# Substitutions in a nanobody against a bacterial guanylate cyclase domain-containing protein

The target, a bacterial guanylate cyclase domain-containing protein: MRLAQAVLVIVDISGYTDFIVKREVSLLHAEQIISELLEAMIDRAEHPLVLNKLEGDAAFLYREIDGEPRPVVHDVLAQLHVLFEAFAVCLGRIEVARSNCDCSACANVGGLRLKAFVHAGEIAIKQVRQFEELAGEPVILVHRLMKNHVSGREYVLLTDQIVRAWPDARMVGAEHGEIFEGVGELVLRVLAPTELPVRADPPFPG

The starting binder, a nanobody (VHH): QVQLVETGGGLVQPGGSLRLSCTASGFTVRSYNMTWYRQAPGKQRELVAVIFRDGGRTNYTDSVRGRFTISRDNTKNMVYLQMNSLKPEDTAVYYCNVLGRLSWGQGTQVTVSS

In silico complex, binder last:
């Protein structure tokens, strides 16, 4: 077991519950769609993000901070921008590929959106048998961010810890206060995906 | 290769005006959130203005709001900063960039002094 500073990211497919619970949903088609979207994002998470686990319709990712936090946070946020783009491209392909299927999953795929939650703090990295596990208050907090009162189905939520490492966030998006049971009030920054930083060096990927 | 070249700086009296220009090459300014930053001596570089790719929405830091205007010309691939009612506190090197990009040009010096 070791302690590390880390950036923590959850990407969550918004609309998943409605998508799954409808009576007419083909389970096979629904799970194929969710898996394709998750894979598209995971394939683009590399450098700098590390996938820790899949959590239903969400992926939990992280990056250790091994020095100055600002470059690491910036790099993570720029890669998160790429993940949102990959999701949108994949969603568009799925909509076309499944346009002739009448099942509720295929008919409603266009309503899926992506949310992201970004926090930073000290975590424990531990081995339980062959599995690497992340633990600590920041891991709990980033998961709690998923239950919030932000309007809409597509956004990025940043904690103050992230904003301190990327202060330009105060010029983009909107401030949002949220009260969490047992934690108190947090001031969060809510961004559209297009307000995230881009990858640093040319050429900029199309 | 991406390049951003800032011009239009100079010495100006308080209350005066300047227009900064940013010539971009190697990418299309239309496709990105474009920014102006400034760095005064002994201070950290700060974001002063942003123009978003979506509909051309803009935002400004409080100290320049109402005095500075960011704009872009997509046909010329240029970004501008119109600076009016200049104050000595606006004295800095000004940099144009893409929001979140960490590579910087030479910048252009603005000095507001009587």
């Amino acid at each position: 077991m070791r302690l590390a500073q880390a950036v923590l990211v959850i990407v969550d497919i918004s609309g998943y519950t409605d998508f799954i619970v409808k009576r007419e949903v083909s389970l096979l088609h629904a799970e194929q769609i969710i898996s394709e979207l998750l894979e598209a994002m995971i394939d683009r998470a590399e450098h700098p993000l590390v996938l820790n686990k899949l959590e239903g319709d969400a992926a939990f990712l992280y990056r250790e901070i091994d020095g100055e936090p600002r470059p690491v946070v910036h790099d993570v946020l720029a890669q998160l921008h790429v993940l949102f783009e990959a999701f949108a491209v994949c969603l568009g392909r799925i909509e076309v590929a499944r346009s002739n299927c009448d099942c509720s999953a295929c008919a409603n795929v266009g309503g899926l959106r992506l949310k992201a939650f970004v926090h930073a703090g000290e975590i424990a990295i531990k081995q339980v048998r062959q599995f690497e596990e992340l633990a600590g208050e920041p891991v709990i907090l980033v998961h709690r961010l998923m239950k919030n009162h932000v309007s809409g189905r597509e956004y990025v939520l940043l904690t103050d810890q992230i904003v301190r490492a990327w202060p330009d966030a105060r010029m983009v998006g909107a401030e949002h206060g949220e009260i969490f049971e047992g934690v108190g009030e947090l001031v969060l920054r809510v961004l559209a995906p297009t307000e995230l930083p881009v990858r640093a060096d040319p050429p900029f990927p199309g | 290769q991406v390049q951003l070249v800032e011009t239009g700086g100079g010495l100006v009296q308080p209350g005066g005006s300047l227009r900064l220009s940013c010539t971009a090459s190697g990418f299309t300014v239309r496709s990105y959130n474009m920014t102006w930053y400034r760095q005064a001596p002994g201070k950290q570089r700060e974001l002063v203005a942003v123009i978003f790719r979506d509909g051309g929405r803009t935002n400004y830091t409080d100290s320049v709001r109402g005095r500075f205007t960011i704009s872009r010309d997509n046909t010329k691939n240029m970004v501008y900063l119109q600076m009016n009612s200049l104050k000595p506190e606006d004295t800095a090197v000004y940099y144009c960039n893409v929001l979140g990009r960490l590579s910087w040009g030479q910048g252009t010096q603005v000095t507001v002094s009587s």

Residues are numbered sequentially along each chain, not by an antibody scheme. Every structure and binding outcome here is a prediction from modeled complexes, not a measurement.

## The site

The site combines helical residues of the target (H74, D168, M171, T194, E195) with loop residues (W166, V172, V198, F204). In the starting complex, binder V2, F27, Y32, V98 and R101 gather around target F204. In CDR3, L99 rests against target W166 and V172, while G100 and L102 meet target H74. CDR2 reaches target M171, V172, T194 and E195, and framework residues cover target D168 and M171.

Each trial makes one substitution in the incumbent, the best design so far, and is judged against it.

## Trial 1: G100T

Per the model, G100T probably lowers affinity for the target. The backbone of G100, in CDR3, hydrogen-bonds to target H74. Threonine gives up that bond and leans against target P197 instead. Binder L102 also leaves H74, and binder N33 loses its hydrogen bond to the target T194 backbone. A side chain here seems to disturb how the loop sits. The starting design remains the incumbent.

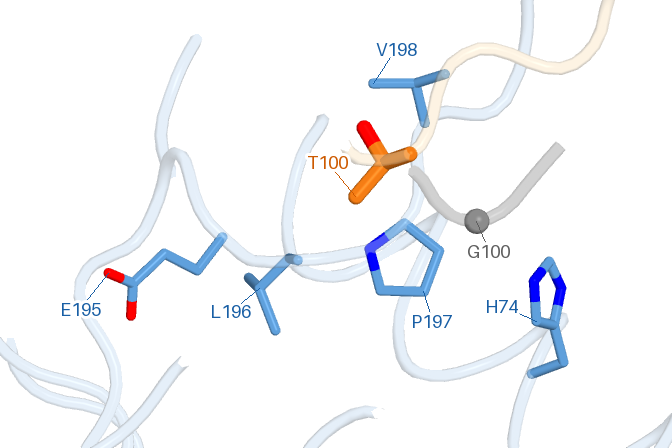
G100T near target H74 and P197, with the old side chain in gray, the new one in orange and target residues in blue. The close-ups each come from a single predicted structure, whose polar contacts are dashed; the discussion ignores those that don't recur across predictions.

## Trial 2: R101L

With R101L, the binder is predicted to hold the target more tightly. Both side chains at this CDR3 position lie against target F204, but leucine offers the ring a compact, uncharged surface. Binder L99 also gains a backbone-to-backbone hydrogen bond with target V198. A better hydrophobic match and a better-seated loop may both contribute. R101L is carried forward.

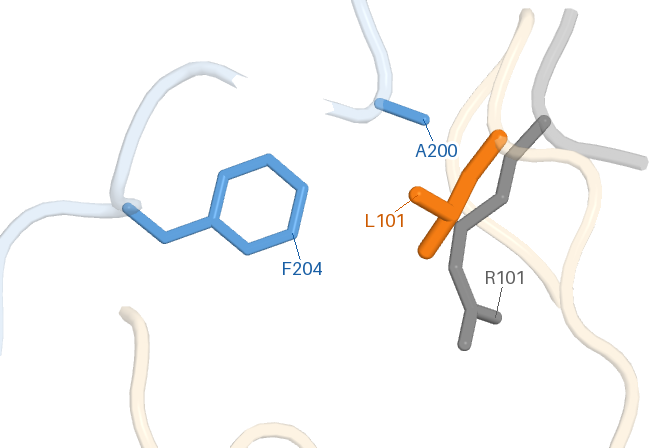
R101L beside target A200 and F204.

## Trial 3: L102E

Here L102E keeps predicted binding steady. L102, in CDR3, rests against target H74. Glutamate retains that contact, adds a hydrogen bond to H74 and forms a salt bridge with target R70, while several contacts elsewhere rearrange. New polar bonds need not bring a net gain, plausibly because the charged groups must shed water to make them. The incumbent keeps L102.

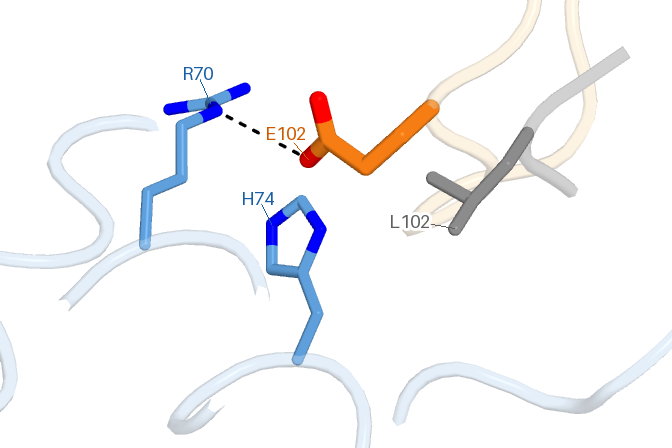
L102E with target R70 and H74.

## Trial 4: F52T

F52T gives a binder predicted to be looser than the incumbent. The F52 ring in CDR2 covers target V172 and E195, whereas the smaller threonine makes no lasting contact. Binder L99 picks up V172 but loses its backbone bond to target V198. Threonine probably lacks the reach to cover this surface, and F52 stays.

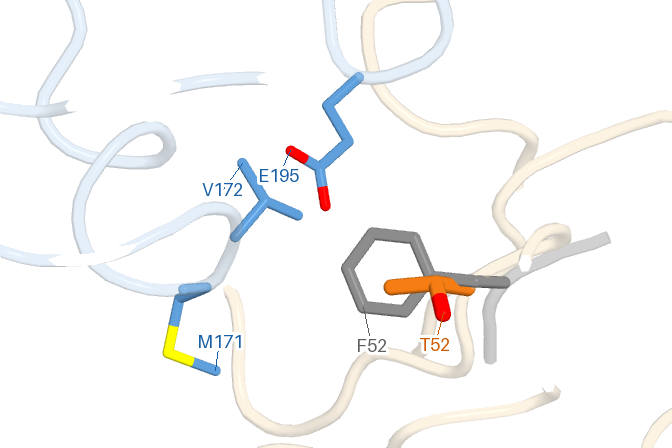
F52T near target M171, V172 and E195.

## Trial 5: Y32N

The model suggests that Y32N weakens affinity. Y32, in CDR1, lies against target F204 and P205; asparagine only grazes target V198 and R199. The nanobody settles in a different position, with V2 and F27 both leaving F204. Binder R53 finds a hydrogen bond to target H81 and a salt bridge with target E85, but these evidently do not compensate. The tyrosine ring may help anchor the cluster around F204, and it is retained.

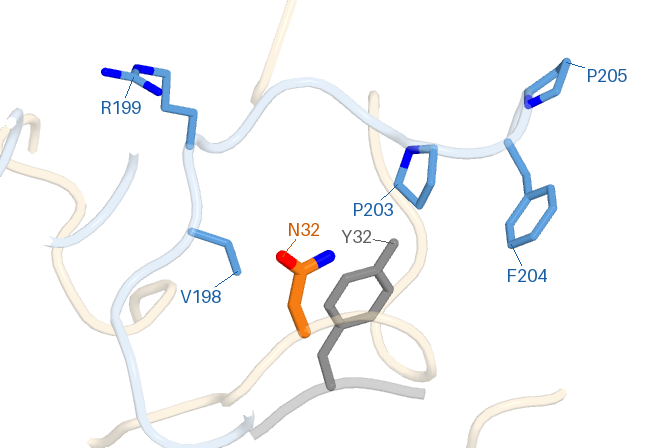
Y32N with target V198, R199, F204 and P205.

## Trial 6: L99V

With L99V, predicted binding is much like the incumbent's. The main contact of L99 is its backbone hydrogen bond to target V198. Valine instead nestles against target W166 and V172, and binder Y32 slips off target P205. The exchange appears roughly even, suggesting that a smaller hydrophobic side chain is tolerated. L99V is not adopted.

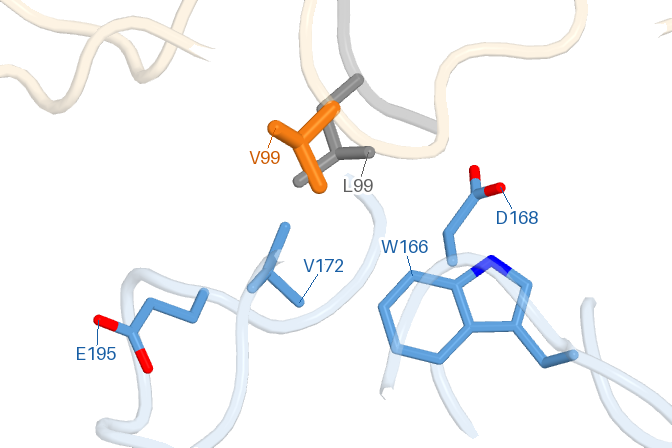
L99V near target W166, D168 and V172.

## Trial 7: N59F

N59F sharply lowers predicted binding. N59, in CDR2, hydrogen-bonds to the backbone of target M171. The variant cannot be placed reliably on the target, so its contacts are unknown. Phenylalanine cannot make that bond and is much bulkier, and either could explain the result. N59 stays.

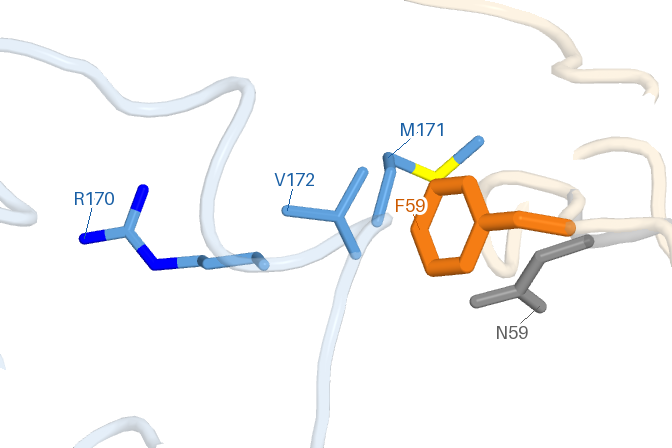
N59F laid onto the earlier design's pose, near target R170, M171 and V172.

## Trial 8: D54Q

D54Q yields a binder expected to be about as tight as the incumbent. D54, in CDR2, only brushes target T194, and glutamine forms no persistent contact. Binder Y32 loses target P205. At this stage the aspartate seems to offer little that another polar residue cannot replace. The incumbent is unchanged.

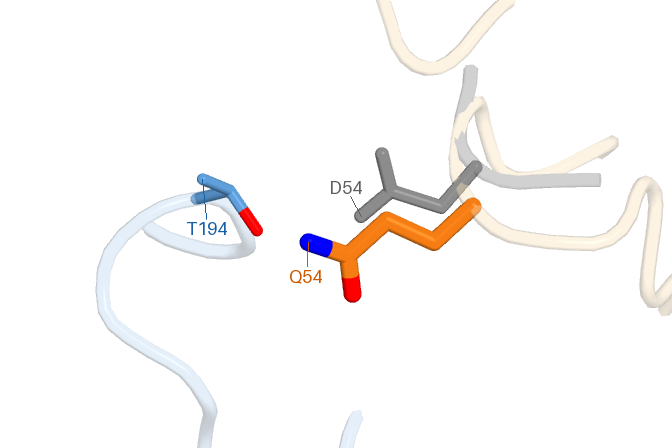
D54Q near target T194.

## Trial 9: G100N

According to the model, G100N probably reduces affinity greatly. Glycine's backbone bond to target H74 is again at stake, and this time no dependable complex emerges. Since both threonine and asparagine do worse, the position may need glycine's small size or the backbone angles it allows. G100 stays.

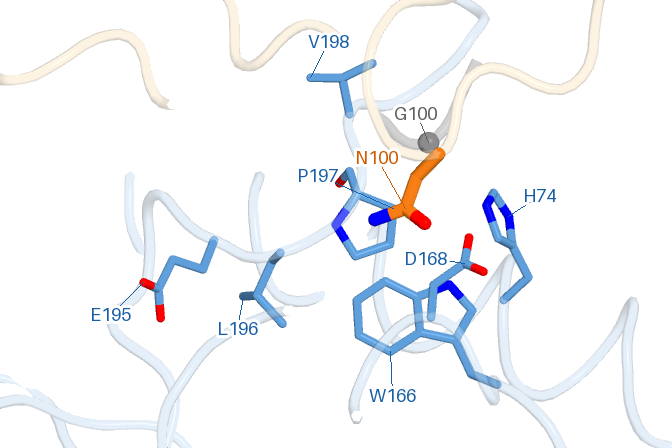
G100N laid onto the earlier design's pose, near target H74, W166 and P197.

## Trial 10: V98Q

With V98Q, the binder is predicted to grip more loosely. V98, in CDR3, sits against target V198, while the longer, polar glutamine only skims V198 and R199. The binder moves, and its V2, F27 and Y32 all lose target F204, despite new hydrogen bonds from N33 and R53 elsewhere. As with Y32N, a weaker prediction accompanies disruption around F204. V98 is kept.

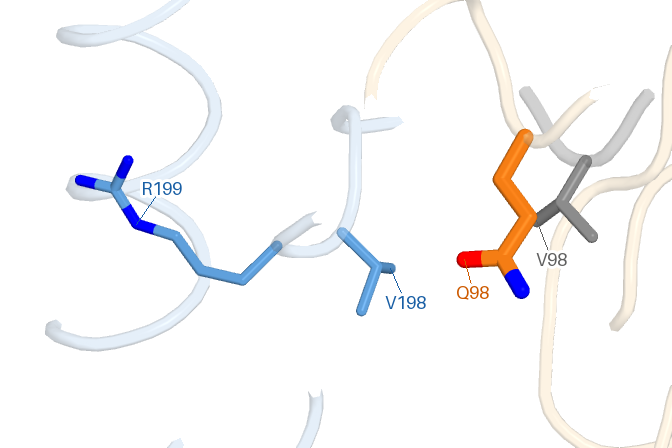
V98Q with target V198 and R199.

## Trial 11: L99F

Here L99F raises predicted binding by a wide margin. Phenylalanine preserves leucine's backbone hydrogen bond to target V198 and spreads its ring against target W166, D168, V172, L196 and P197. Binder V50 gains contact with target M171, while Y32 releases P205. The likely explanation is a largely hydrophobic pocket that leucine and valine fill only partly. R101L+L99F becomes the incumbent.

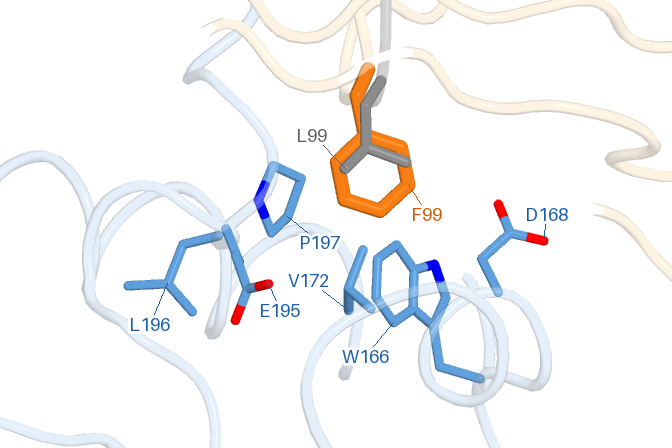
L99F among target W166, D168, V172, L196 and P197.

## Trial 12: F99K

F99K produces a binder predicted to be far looser than the incumbent. It replaces the ring that contacts target W166, V172, L196 and P197 with a flexible, charged chain, and the model finds no convincing way to dock the result. Although target D168 is nearby, burying lysine among these nonpolar residues is probably too costly. F99 stays.

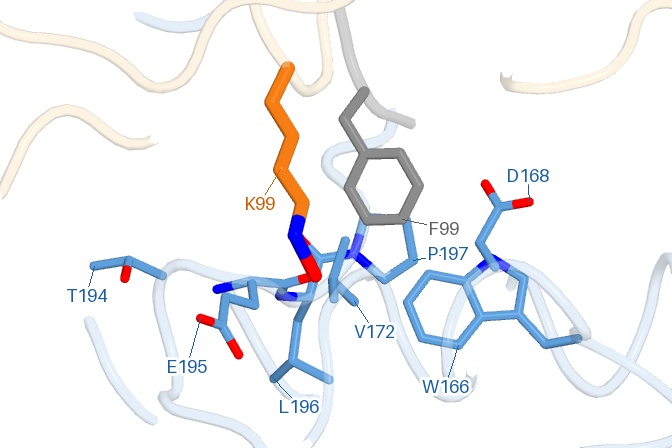
F99K with target W166, D168, V172, L196 and P197.

## Trial 13: L102P

Per the model, L102P likely lowers affinity. Proline trades leucine's contact with target H74 for one with target A200, and neighboring binder L101 loses target V198. Leucine and glutamate both reach H74 and fared similarly, so losing that contact may matter, as may proline's constraint on the backbone. L102 is retained.

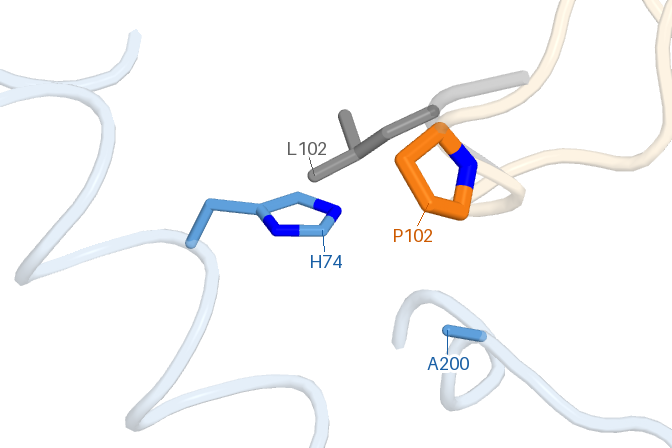
L102P with target H74 and A200.

## Trial 14: S31D

With S31D, the binder is expected to bind about as well as the incumbent. Neither serine nor aspartate at this CDR1 position engages the target consistently, which probably explains why the added charge matters little. Binder V98 gains contact with target F204 without a clear benefit. S31D is not carried forward.

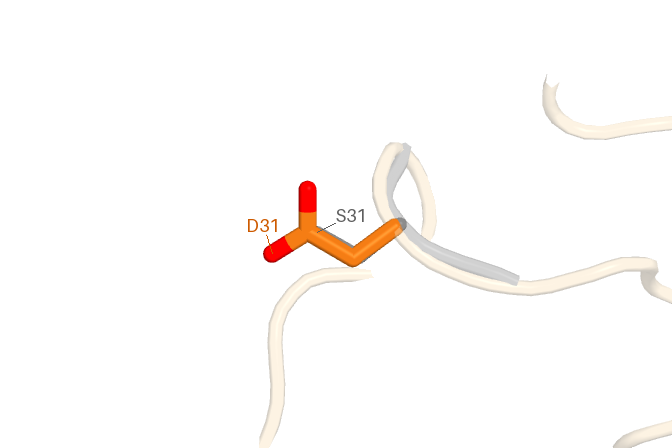
S31D, with no target residue close enough to be drawn.

## Trial 15: R57I

R57I lowers predicted binding steeply. R57, in CDR2, forms a salt bridge with target E195. Isoleucine is shorter and uncharged, and the variant has no well-defined placement on the target. Loss of the charge pair is the natural inference, and R57 stays.

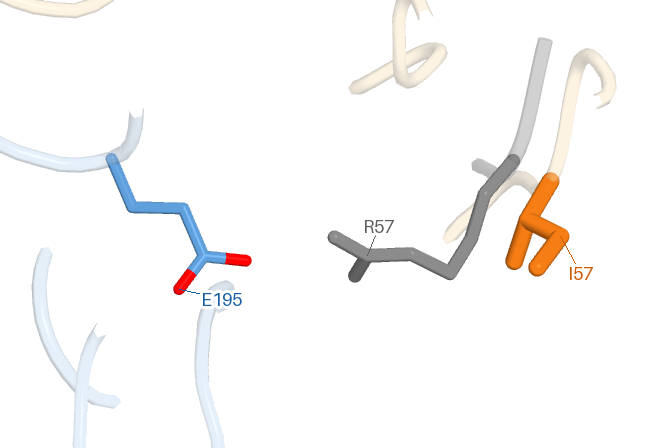
R57I near target E195.

## Trial 16: D54G

D54G makes a binder predicted to be much looser than the incumbent. In the current complex, D54 hydrogen-bonds to target T194, and glycine makes no stable contact. Glutamine also lacked a contact yet was tolerated, though in an earlier incumbent without this bond. The bond may matter more now, or glycine may make CDR2 too flexible; the contacts cannot separate these explanations. D54 stays.

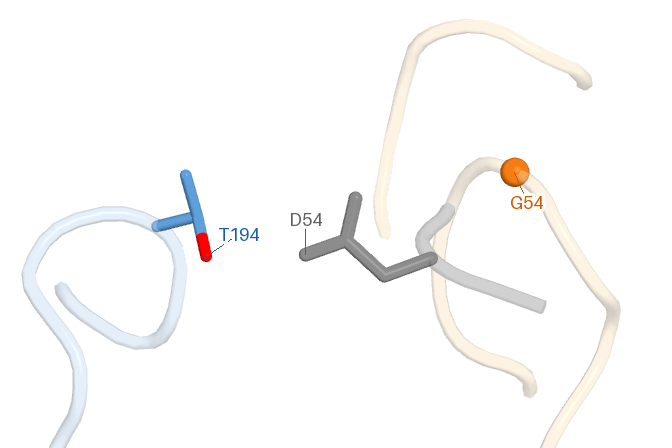
D54G near target T194.

## Trial 17: R57Y

The model indicates that R57Y probably cuts affinity severely. Tyrosine is long and can donate a hydrogen bond, but it cannot reproduce arginine's salt bridge with target E195, and the modeled complex is again unreliable. Together with R57I, this points to a need for positive charge, though no other cationic residue is tested. R57 is kept.

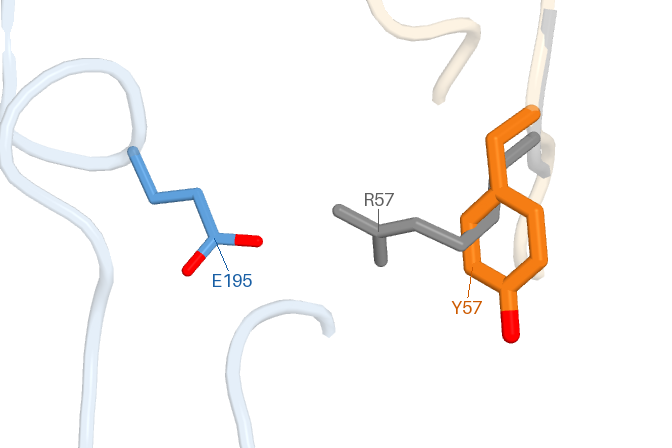
R57Y near target E195.

## Trial 18: V50L

With V50L, the binder is predicted to hold the target more loosely. Both valine and leucine at this CDR2 position touch target M171, but the variant loses the hydrogen bond from binder D54 to target T194. The larger side chain may nudge the loop out of place without gaining a new partner. V50 stays.

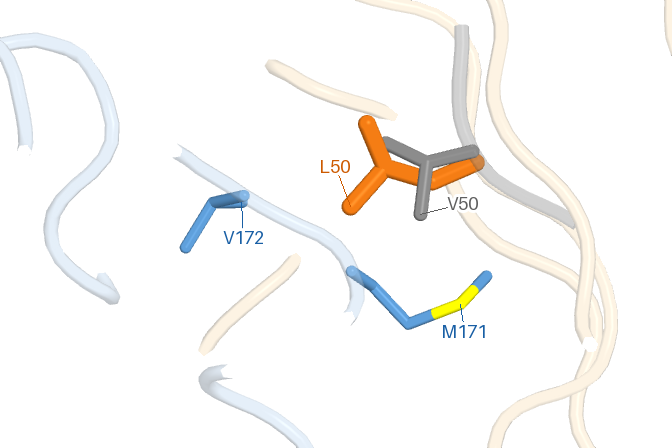
V50L beside target M171 and V172.

## The final design

The best design overall is R101L+L99F. It is predicted to bind far better than the starting nanobody, and its interface is modeled with confidence.

Its sequence: QVQLVETGGGLVQPGGSLRLSCTASGFTVRSYNMTWYRQAPGKQRELVAVIFRDGGRTNYTDSVRGRFTISRDNTKNMVYLQMNSLKPEDTAVYYCNVFGLLSWGQGTQVTVSS

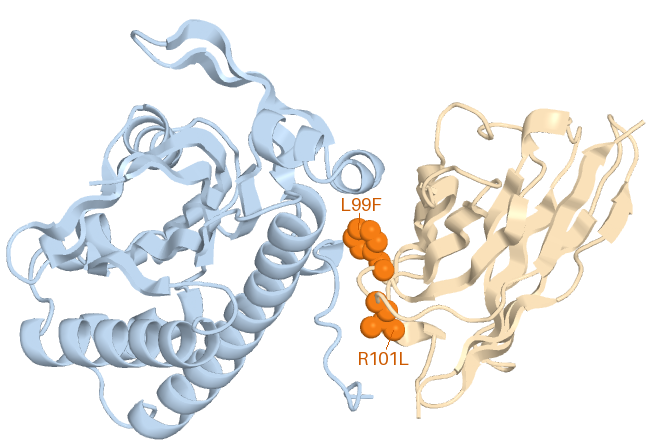
The whole final complex, with the target in pale blue, the binder in pale orange and the side chains of F99 and L101 as orange spheres.

## What this target wants from a binder

The predictions favor a hydrophobic CDR3. Binder position 99 does best with phenylalanine, whose ring meets target W166, V172, L196 and P197 while its backbone bonds to V198. Leucine is preferred to arginine at 101, against target F204, with binder V98 and the ring of Y32 supporting the same V198 and F204 patch. Position 100 favors glycine, and 102 accepts leucine or glutamate, both of which reach target H74.

In CDR2, the predictions favor arginine at 57 opposite target E195, asparagine at 59 for the M171 backbone, phenylalanine at 52 over V172, and valine at 50 against M171. Position 54 suits aspartate beside target T194, with glutamine tolerated in an earlier design.

The modeled outcomes argue against lysine at 99, polar replacements at 32, 52 or 98, added bulk at 50, 59 or 100, an uncharged residue at 57, glycine at 54 and proline at 102. Added negative charge at 31 or 102 brings no predicted gain. The improvements come from matching nonpolar side chains to nonpolar target surface while keeping the surrounding polar contacts.